User: Here is the target, a polymerase beta nucleotidyltransferase domain-containing protein from Bacillota: MLNIEKIQKEVAPIAQKYGIPRVYLFGSYARGEEKTDSDIDLKVDIQGTKIGLFELSGLRLDLKNRLGVSVDVVTEGGLYENVKNEISKDQVLIYEHKK

And here is the starting design, a 71-residue minibinder: SRRARLARELRRRIRGLDPDDPRDRERIFRIIERFMRDYGISIRELMEILEEYFLEEFSFEFYDELVERFQ

Modelled complex:
């Protein structure tokens, strides 16, 4: 039942609420390999914003409440280069702020 | 700065408590609630102080619970 389209639908209003300009899905859900206990893995691009711990916590909490699945969030700037490269192979852009 | 002074006061109030111990964690949350009331600061301003002055001292689970309680 939970799939990329459902995740994308729920992410959009929440990312907009917290002013997050871009969200990528990665990990098992992006690869179609998720199990019932899989976390949703998100990478957010917050460079040049005032987004901090409050907004990131809000994103995790709101999505968990809507989707019933634990959500991991990482920032682009918080990743080692080799991890960033691995994520980029399978990541899916699921939200981008217009303008 | 005001935030630096607030951070030093908060650190003084929670010194010796272990955020990974459930009983101490509850004490920390009560201290934070009173601290926010004493200084008239919002949960957003508190999170900004924690991010700037308490780097890596708390887990994301702790921050999420804090926001859930006081948002």
């Amino acid at each position: 039942m939970l799939n990329i389209e459902k995740i994308q639908k729920e992410v959009a209003p929440i990312a907009q609420k917290y002013g997050i300009p871009r969200v990528y899905l990665f990990g098992s859900y992006a690869r179609g390999e998720e199990k019932t206990d899989s976390d949703i893995d998100l990478k957010v691009d917050i460079q040049g914003t005032k987004i901090g711990l409050f907004e990131l916590s809000g994103l995790r909490l709101d999505l968990k409440n809507r989707l019933g699945v634990s959500v991991d969030v990482v920032t682009e700037g918080g990743l080692y280069e080799n991890v960033k490269n691995e994520i980029s192979k399978d990541q899916v852009l699921i939200y981008e702020h217009k303008k | 700065s005001r935030r630096a002074r607030l951070a030093r006061e908060l650190r003084r109030r929670i010194r010796g408590l272990d955020p990974d111990d459930p009983r101490d964690r509850e004490r920390i949350f009560r201290i934070i609630e009173r601290f926010m009331r004493d200084y008239g600061i919002s949960i957003r301003e508190l999170m900004e102080i924690l991010e700037e002055y308490f780097l890596e001292e708390f887990s994301f689970e702790f921050y999420d619970e804090l926001v859930e309680r006081f948002q």

Where do they meet?

Advisor: The binder's third and fourth helices lie against a mostly helical stretch of the target, from G52 to L61. There the target presents hydrophobic L53, F54 and L61, polar S57, and charged E55 and R60. All structures and outcomes here are model predictions, so experiments might show something different.

User: Give me a call on R44W: keep, cut, or indifferent?

Advisor: Cut; predicted binding worsens. The binder's R44, in helix 3, rests against target F54 and forms a salt bridge with target E55. Tryptophan still meets F54 and hydrogen-bonds to E55, but a neutral ring seems a poorer partner for that acid.

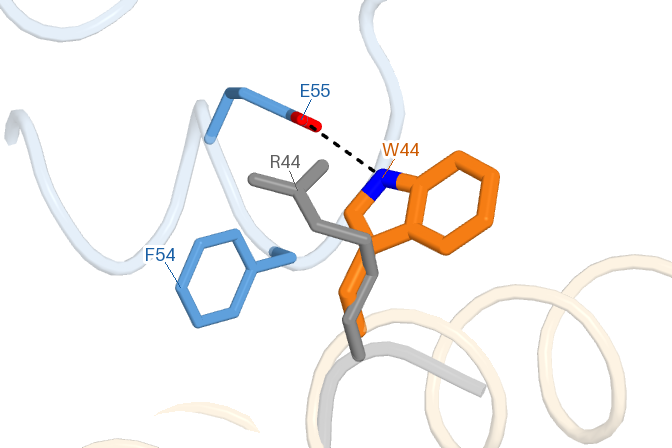
R44W beside target F54 and E55, with the old side chain gray, the new one orange and target residues blue. These views use one predicted model apiece and draw its polar contacts as dashes; the text follows the consensus of the predictions, so the two can differ.

User: Say whether F60S hurts or helps.

Advisor: Neither, by prediction, so the starting design remains the running best. The binder's F60, in helix 4, lies against target L53 and R60, while serine only grazes R60. The ring apparently contributes little overall.

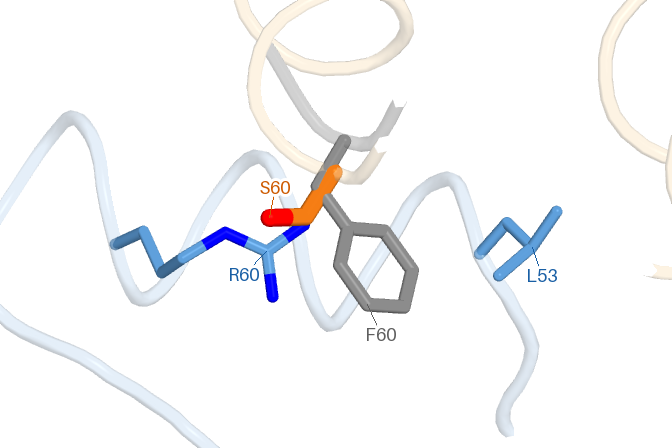
F60S with target L53 and R60.

User: Would F60D be a gain or a loss?

Advisor: A predicted gain, and it becomes the running best. Aspartate gives up target L53 but stays against target R60 and forms a salt bridge with it. Since serine makes no difference here, the benefit probably comes from the charge.

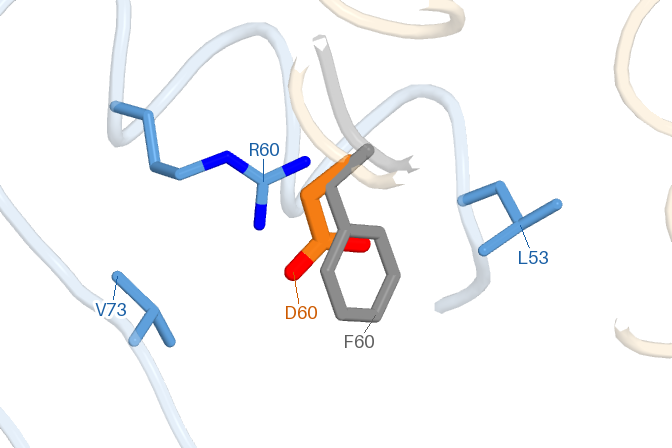
F60D with target L53, R60 and V73.

User: What happens to affinity when E51D and V67L go in together?

Advisor: Predicted affinity rises, and both mutations join the running best. In helix 3, the shorter D51 preserves glutamate's contact with target L53 and the hydrogen bond to its backbone. In helix 4, L67 meets target F54, S57 and L61, as valine does. Binder I43 and E68 ease away from target F54 and L61, respectively. Leucine may fill the space better, but neither mutation can be credited alone.

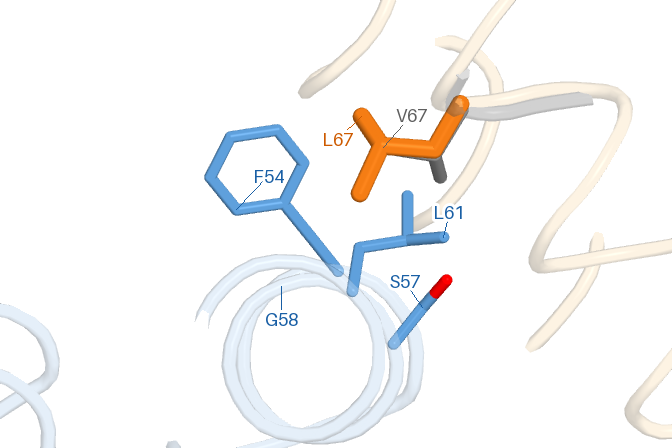
V67L with target F54, S57, G58 and L61.

User: Keep or cut L50I with L67I?

Advisor: Cut; predicted binding worsens sharply. Binder position 50, in helix 3, only brushes target L53 with either residue. I67 retains target F54, S57 and L61, and binder E68 regains target L61. These contacts don't explain the drop. Isoleucine's branch near the backbone may fit the helices less well, at either position or both.

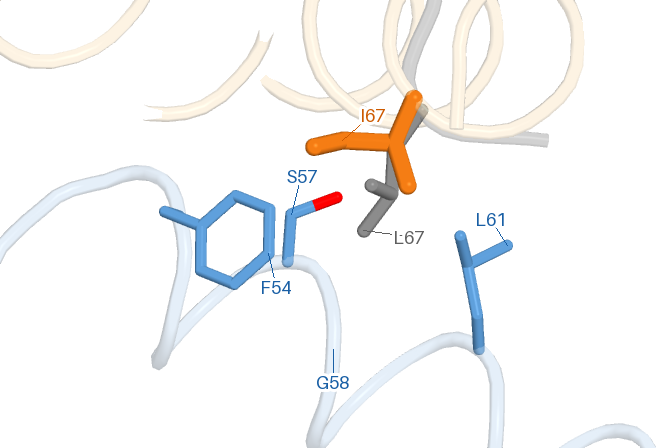
L67I with target F54, S57, G58 and L61.

User: Does D64L hurt or help?

Advisor: It is predicted to hurt. The binder's D64, in helix 4, hydrogen-bonds to target S57 and pairs with the charge of target R60. Leucine still touches target R60 and L61 but makes neither polar bond, and binder D60 loses its salt bridge too. Binder E68 settles against target L61, which apparently cannot make up for the lost polar network.

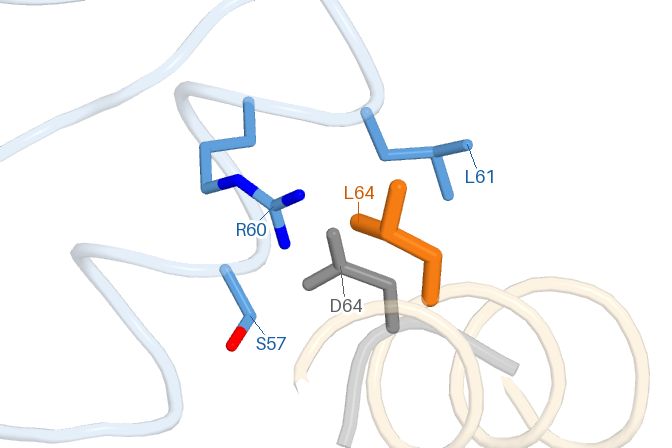
D64L with target S57, R60 and L61.

User: Is R44Y a gain or a loss?

Advisor: A large predicted loss. Tyrosine keeps arginine's contact with target F54 but makes no bond to target E55. As with tryptophan, removing the positive charge beside that acid is a plausible cause.

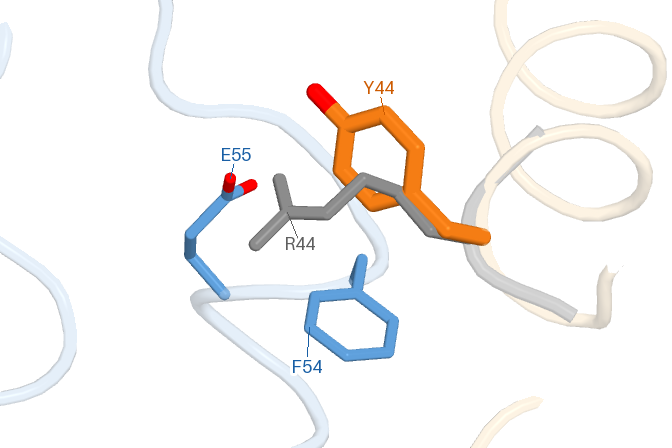
R44Y with target F54 and E55.

User: What do R44E and L67Q together do to affinity?

Advisor: Predicted affinity falls steeply, and the binder has no reliable placement, so its new contacts are unknown. R44E puts an acid where arginine pairs with target E55, and L67Q puts a polar amide where leucine meets target F54 and L61. Either could be responsible.

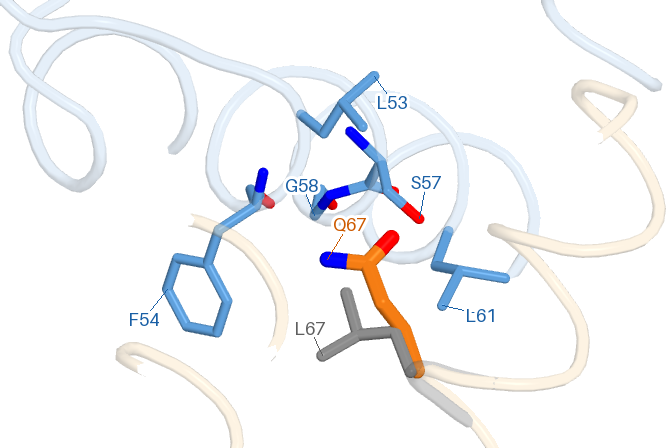
L67Q, laid onto the earlier design's pose, with target L53, F54, S57, G58 and L61.

User: What's your call on E68N?

Advisor: Cut; binding is expected to worsen. The binder's E68, in helix 4, hardly reaches target L61, whereas asparagine sits against it. The added contact doesn't account for the decline, though asparagine is generally less comfortable in a helix than glutamate.

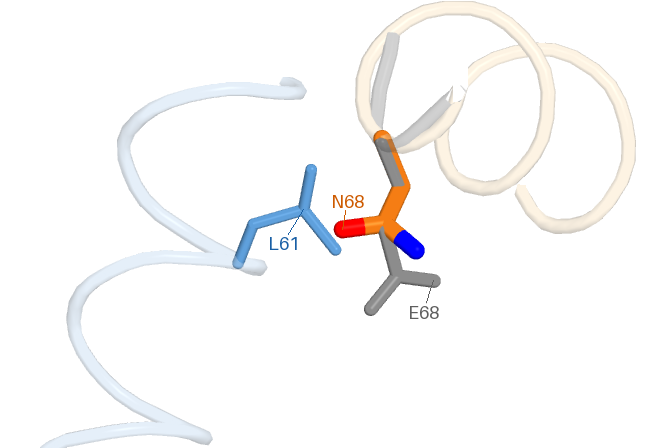
E68N with target L61.

User: Say whether D51T helps or hurts.

Advisor: Neither, in the predictions, so D51 stays. Threonine trades side-chain contact with target L53 for target G52 and keeps the hydrogen bond to the L53 backbone. Binder D64 also nestles against target S57. A hydroxyl can accept that backbone bond, suggesting that the charge is dispensable here.

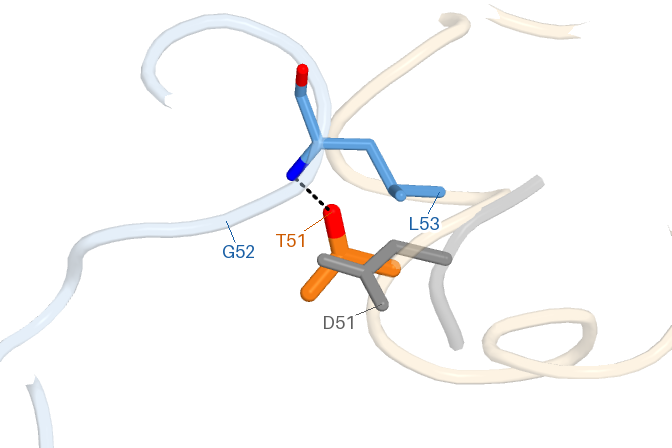
D51T with target G52 and L53.

User: Would R44F be a gain or a loss?

Advisor: A loss, predicted to be large. Where arginine engages target F54 and E55, phenylalanine makes no lasting contact. The binder shifts, and its D51 loses the hydrogen bond to the backbone of target L53. An aromatic neighbor on the target is evidently no guarantee that a ring will suit.

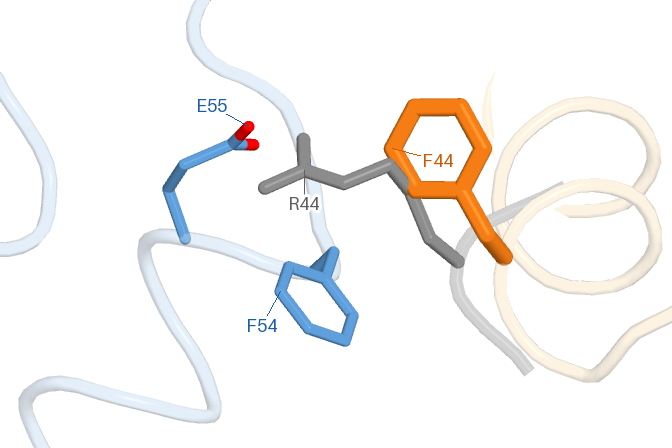
R44F with target F54 and E55.

User: What happens to affinity with R44A?

Advisor: Computed affinity drops sharply, and no dependable bound arrangement emerges. Alanine has neither the reach to cover target F54 nor a charge for target E55. This suggests that the trouble with the rings goes beyond bulk, and that arginine supplies something useful.

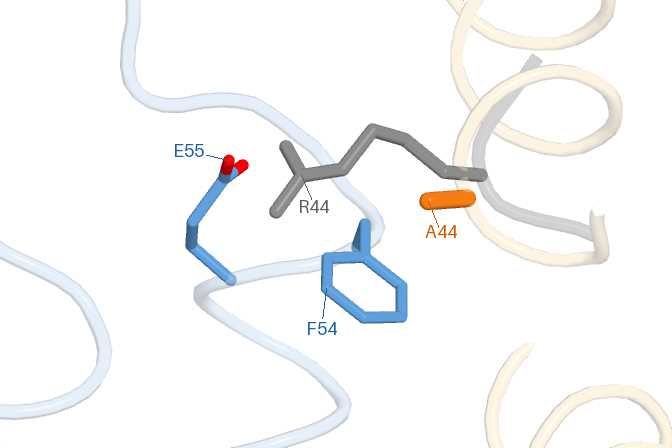
R44A with target F54 and E55.

User: Keep, cut, or indifferent on M47E plus E61D?

Advisor: Cut; predicted binding is much worse, and the binder's position becomes uncertain. In the running best, M47 in helix 3 lies against target L53 and F54, while the binder's E61 in helix 4 has no consistent contact. A charge against that hydrophobic pair is the likelier culprit, but the mutations aren't tested separately.

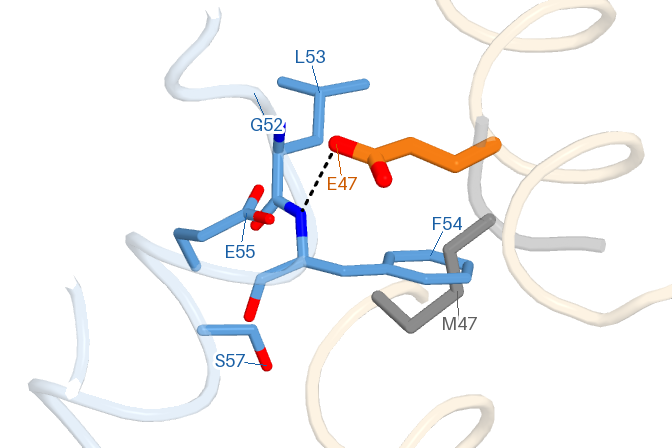
M47E with target G52, L53, F54, E55 and S57.

User: Does I43D help or hurt?

Advisor: It hurts badly, according to the prediction. The binder's I43, in helix 3, only skims target F54. Aspartate makes fuller contact, but a carboxylate is a poor match for a hydrophobic ring and may also disturb the binder's own packing.

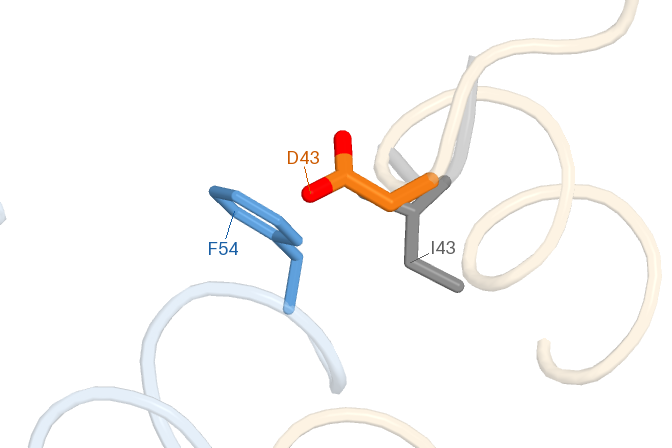
I43D with target F54.

User: And D51A, gain or loss?

Advisor: A predicted loss. Alanine still touches target L53, and binder E68 picks up target L61, but the hydrogen bond to the L53 backbone disappears. Given that threonine is tolerated, this position seems to favor a side-chain oxygen that can accept that bond.

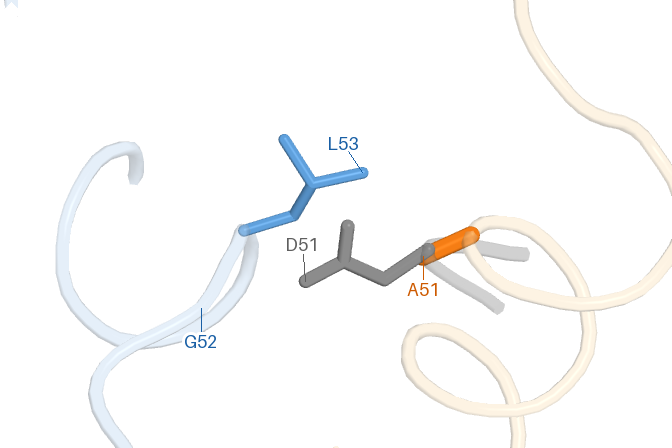
D51A with target G52 and L53.

User: How does affinity respond to I43L?

Advisor: Modelled affinity falls a long way. Leucine presses more fully on target F54 than isoleucine does, while binder D51 loses its bond to the backbone of target L53. Both aspartate and leucine add contact and fare poorly, so isoleucine's particular shape may help seat helix 3.

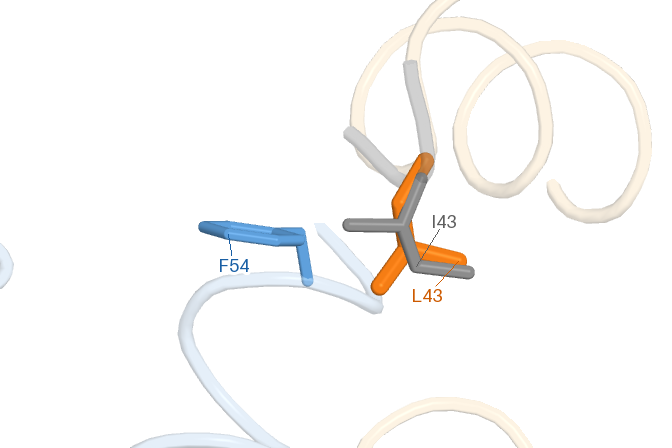
I43L with target F54.

User: Give me a call on Y63T.

Advisor: Keep; predicted binding improves, making this the running best. The binder's Y63, in helix 4, leans on target L53. Threonine gives up that contact, and its backbone hydrogen-bonds to target S57. Because the new bond comes from the main chain, the smaller residue may simply let the helix settle closer.

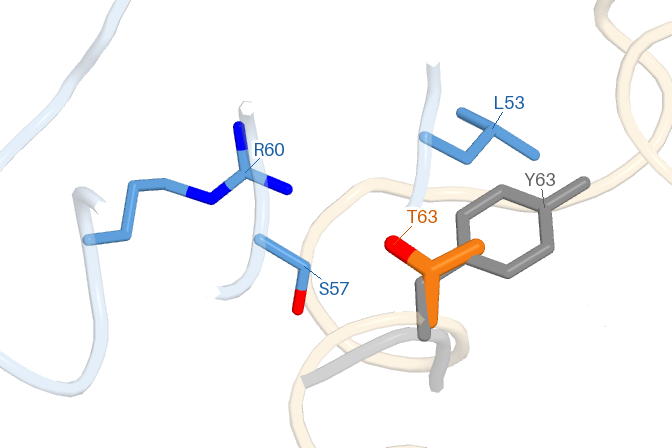
Y63T with target L53, S57 and R60.

User: Say whether R44K hurts or helps.

Advisor: Neither; predicted binding is about level, so R44 stays. Lysine keeps target F54 but lacks the salt bridge to target E55, and binder D51 loses its bond to the target backbone. Binder E48 and D60 also come near like charges, target E55 and D72 respectively. The contacts don't explain why this costs so little. A long, positive side chain may matter more than the exact salt bridge.

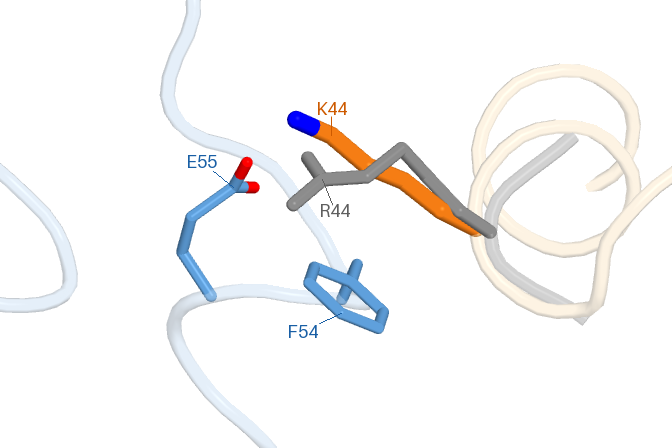
R44K with target F54 and E55.

User: Which design is best overall?

Advisor: The one carrying E51D, F60D, Y63T and V67L. It is predicted to bind far better than the start, with a confidently modelled interface.

Its sequence is: SRRARLARELRRRIRGLDPDDPRDRERIFRIIERFMRDYGISIRELMEILDEYFLEEFSDEFTDELLERFQ

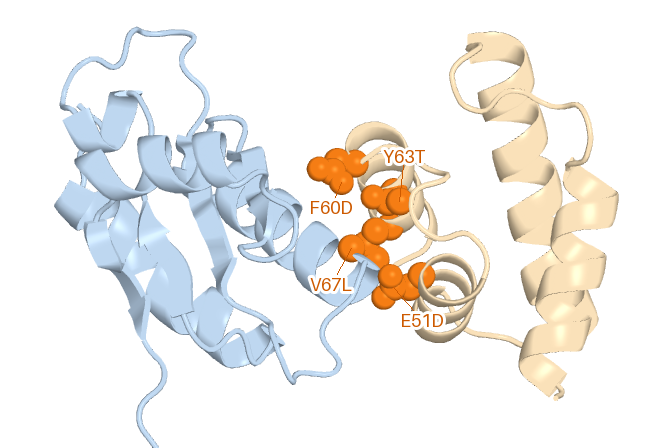
The whole final complex, with the target pale blue, the binder pale orange and side chains that differ from the start as orange spheres.

User: So what does this target want from a binder?

Advisor: The predictions favor a hydrophobic center with specific polar partners around it. Binder M47 and L67 between them cover target L53, F54 and L61, although their replacements are only tested alongside other mutations. Binder position 44 favors a long, positive side chain by target F54 and E55, with arginine and lysine comparable.

Acids at binder positions 60 and 64 suit target R60, and D64 also bonds to target S57. Binder position 51 favors a hydrogen-bond acceptor, such as aspartate or threonine, for the backbone of target L53. At binder position 63, threonine does better than the bulky tyrosine.

On the binder, the predictions argue against rings or alanine at 44, leucine at 64, alanine at 51, asparagine at 68, and aspartate or leucine in place of I43. More tentatively, they discourage charged or polar residues at 47 and 67, and isoleucine at 50 and 67 together. Extra contact alone is a poor guide, since several mutations touch the target more and are still predicted to bind worse.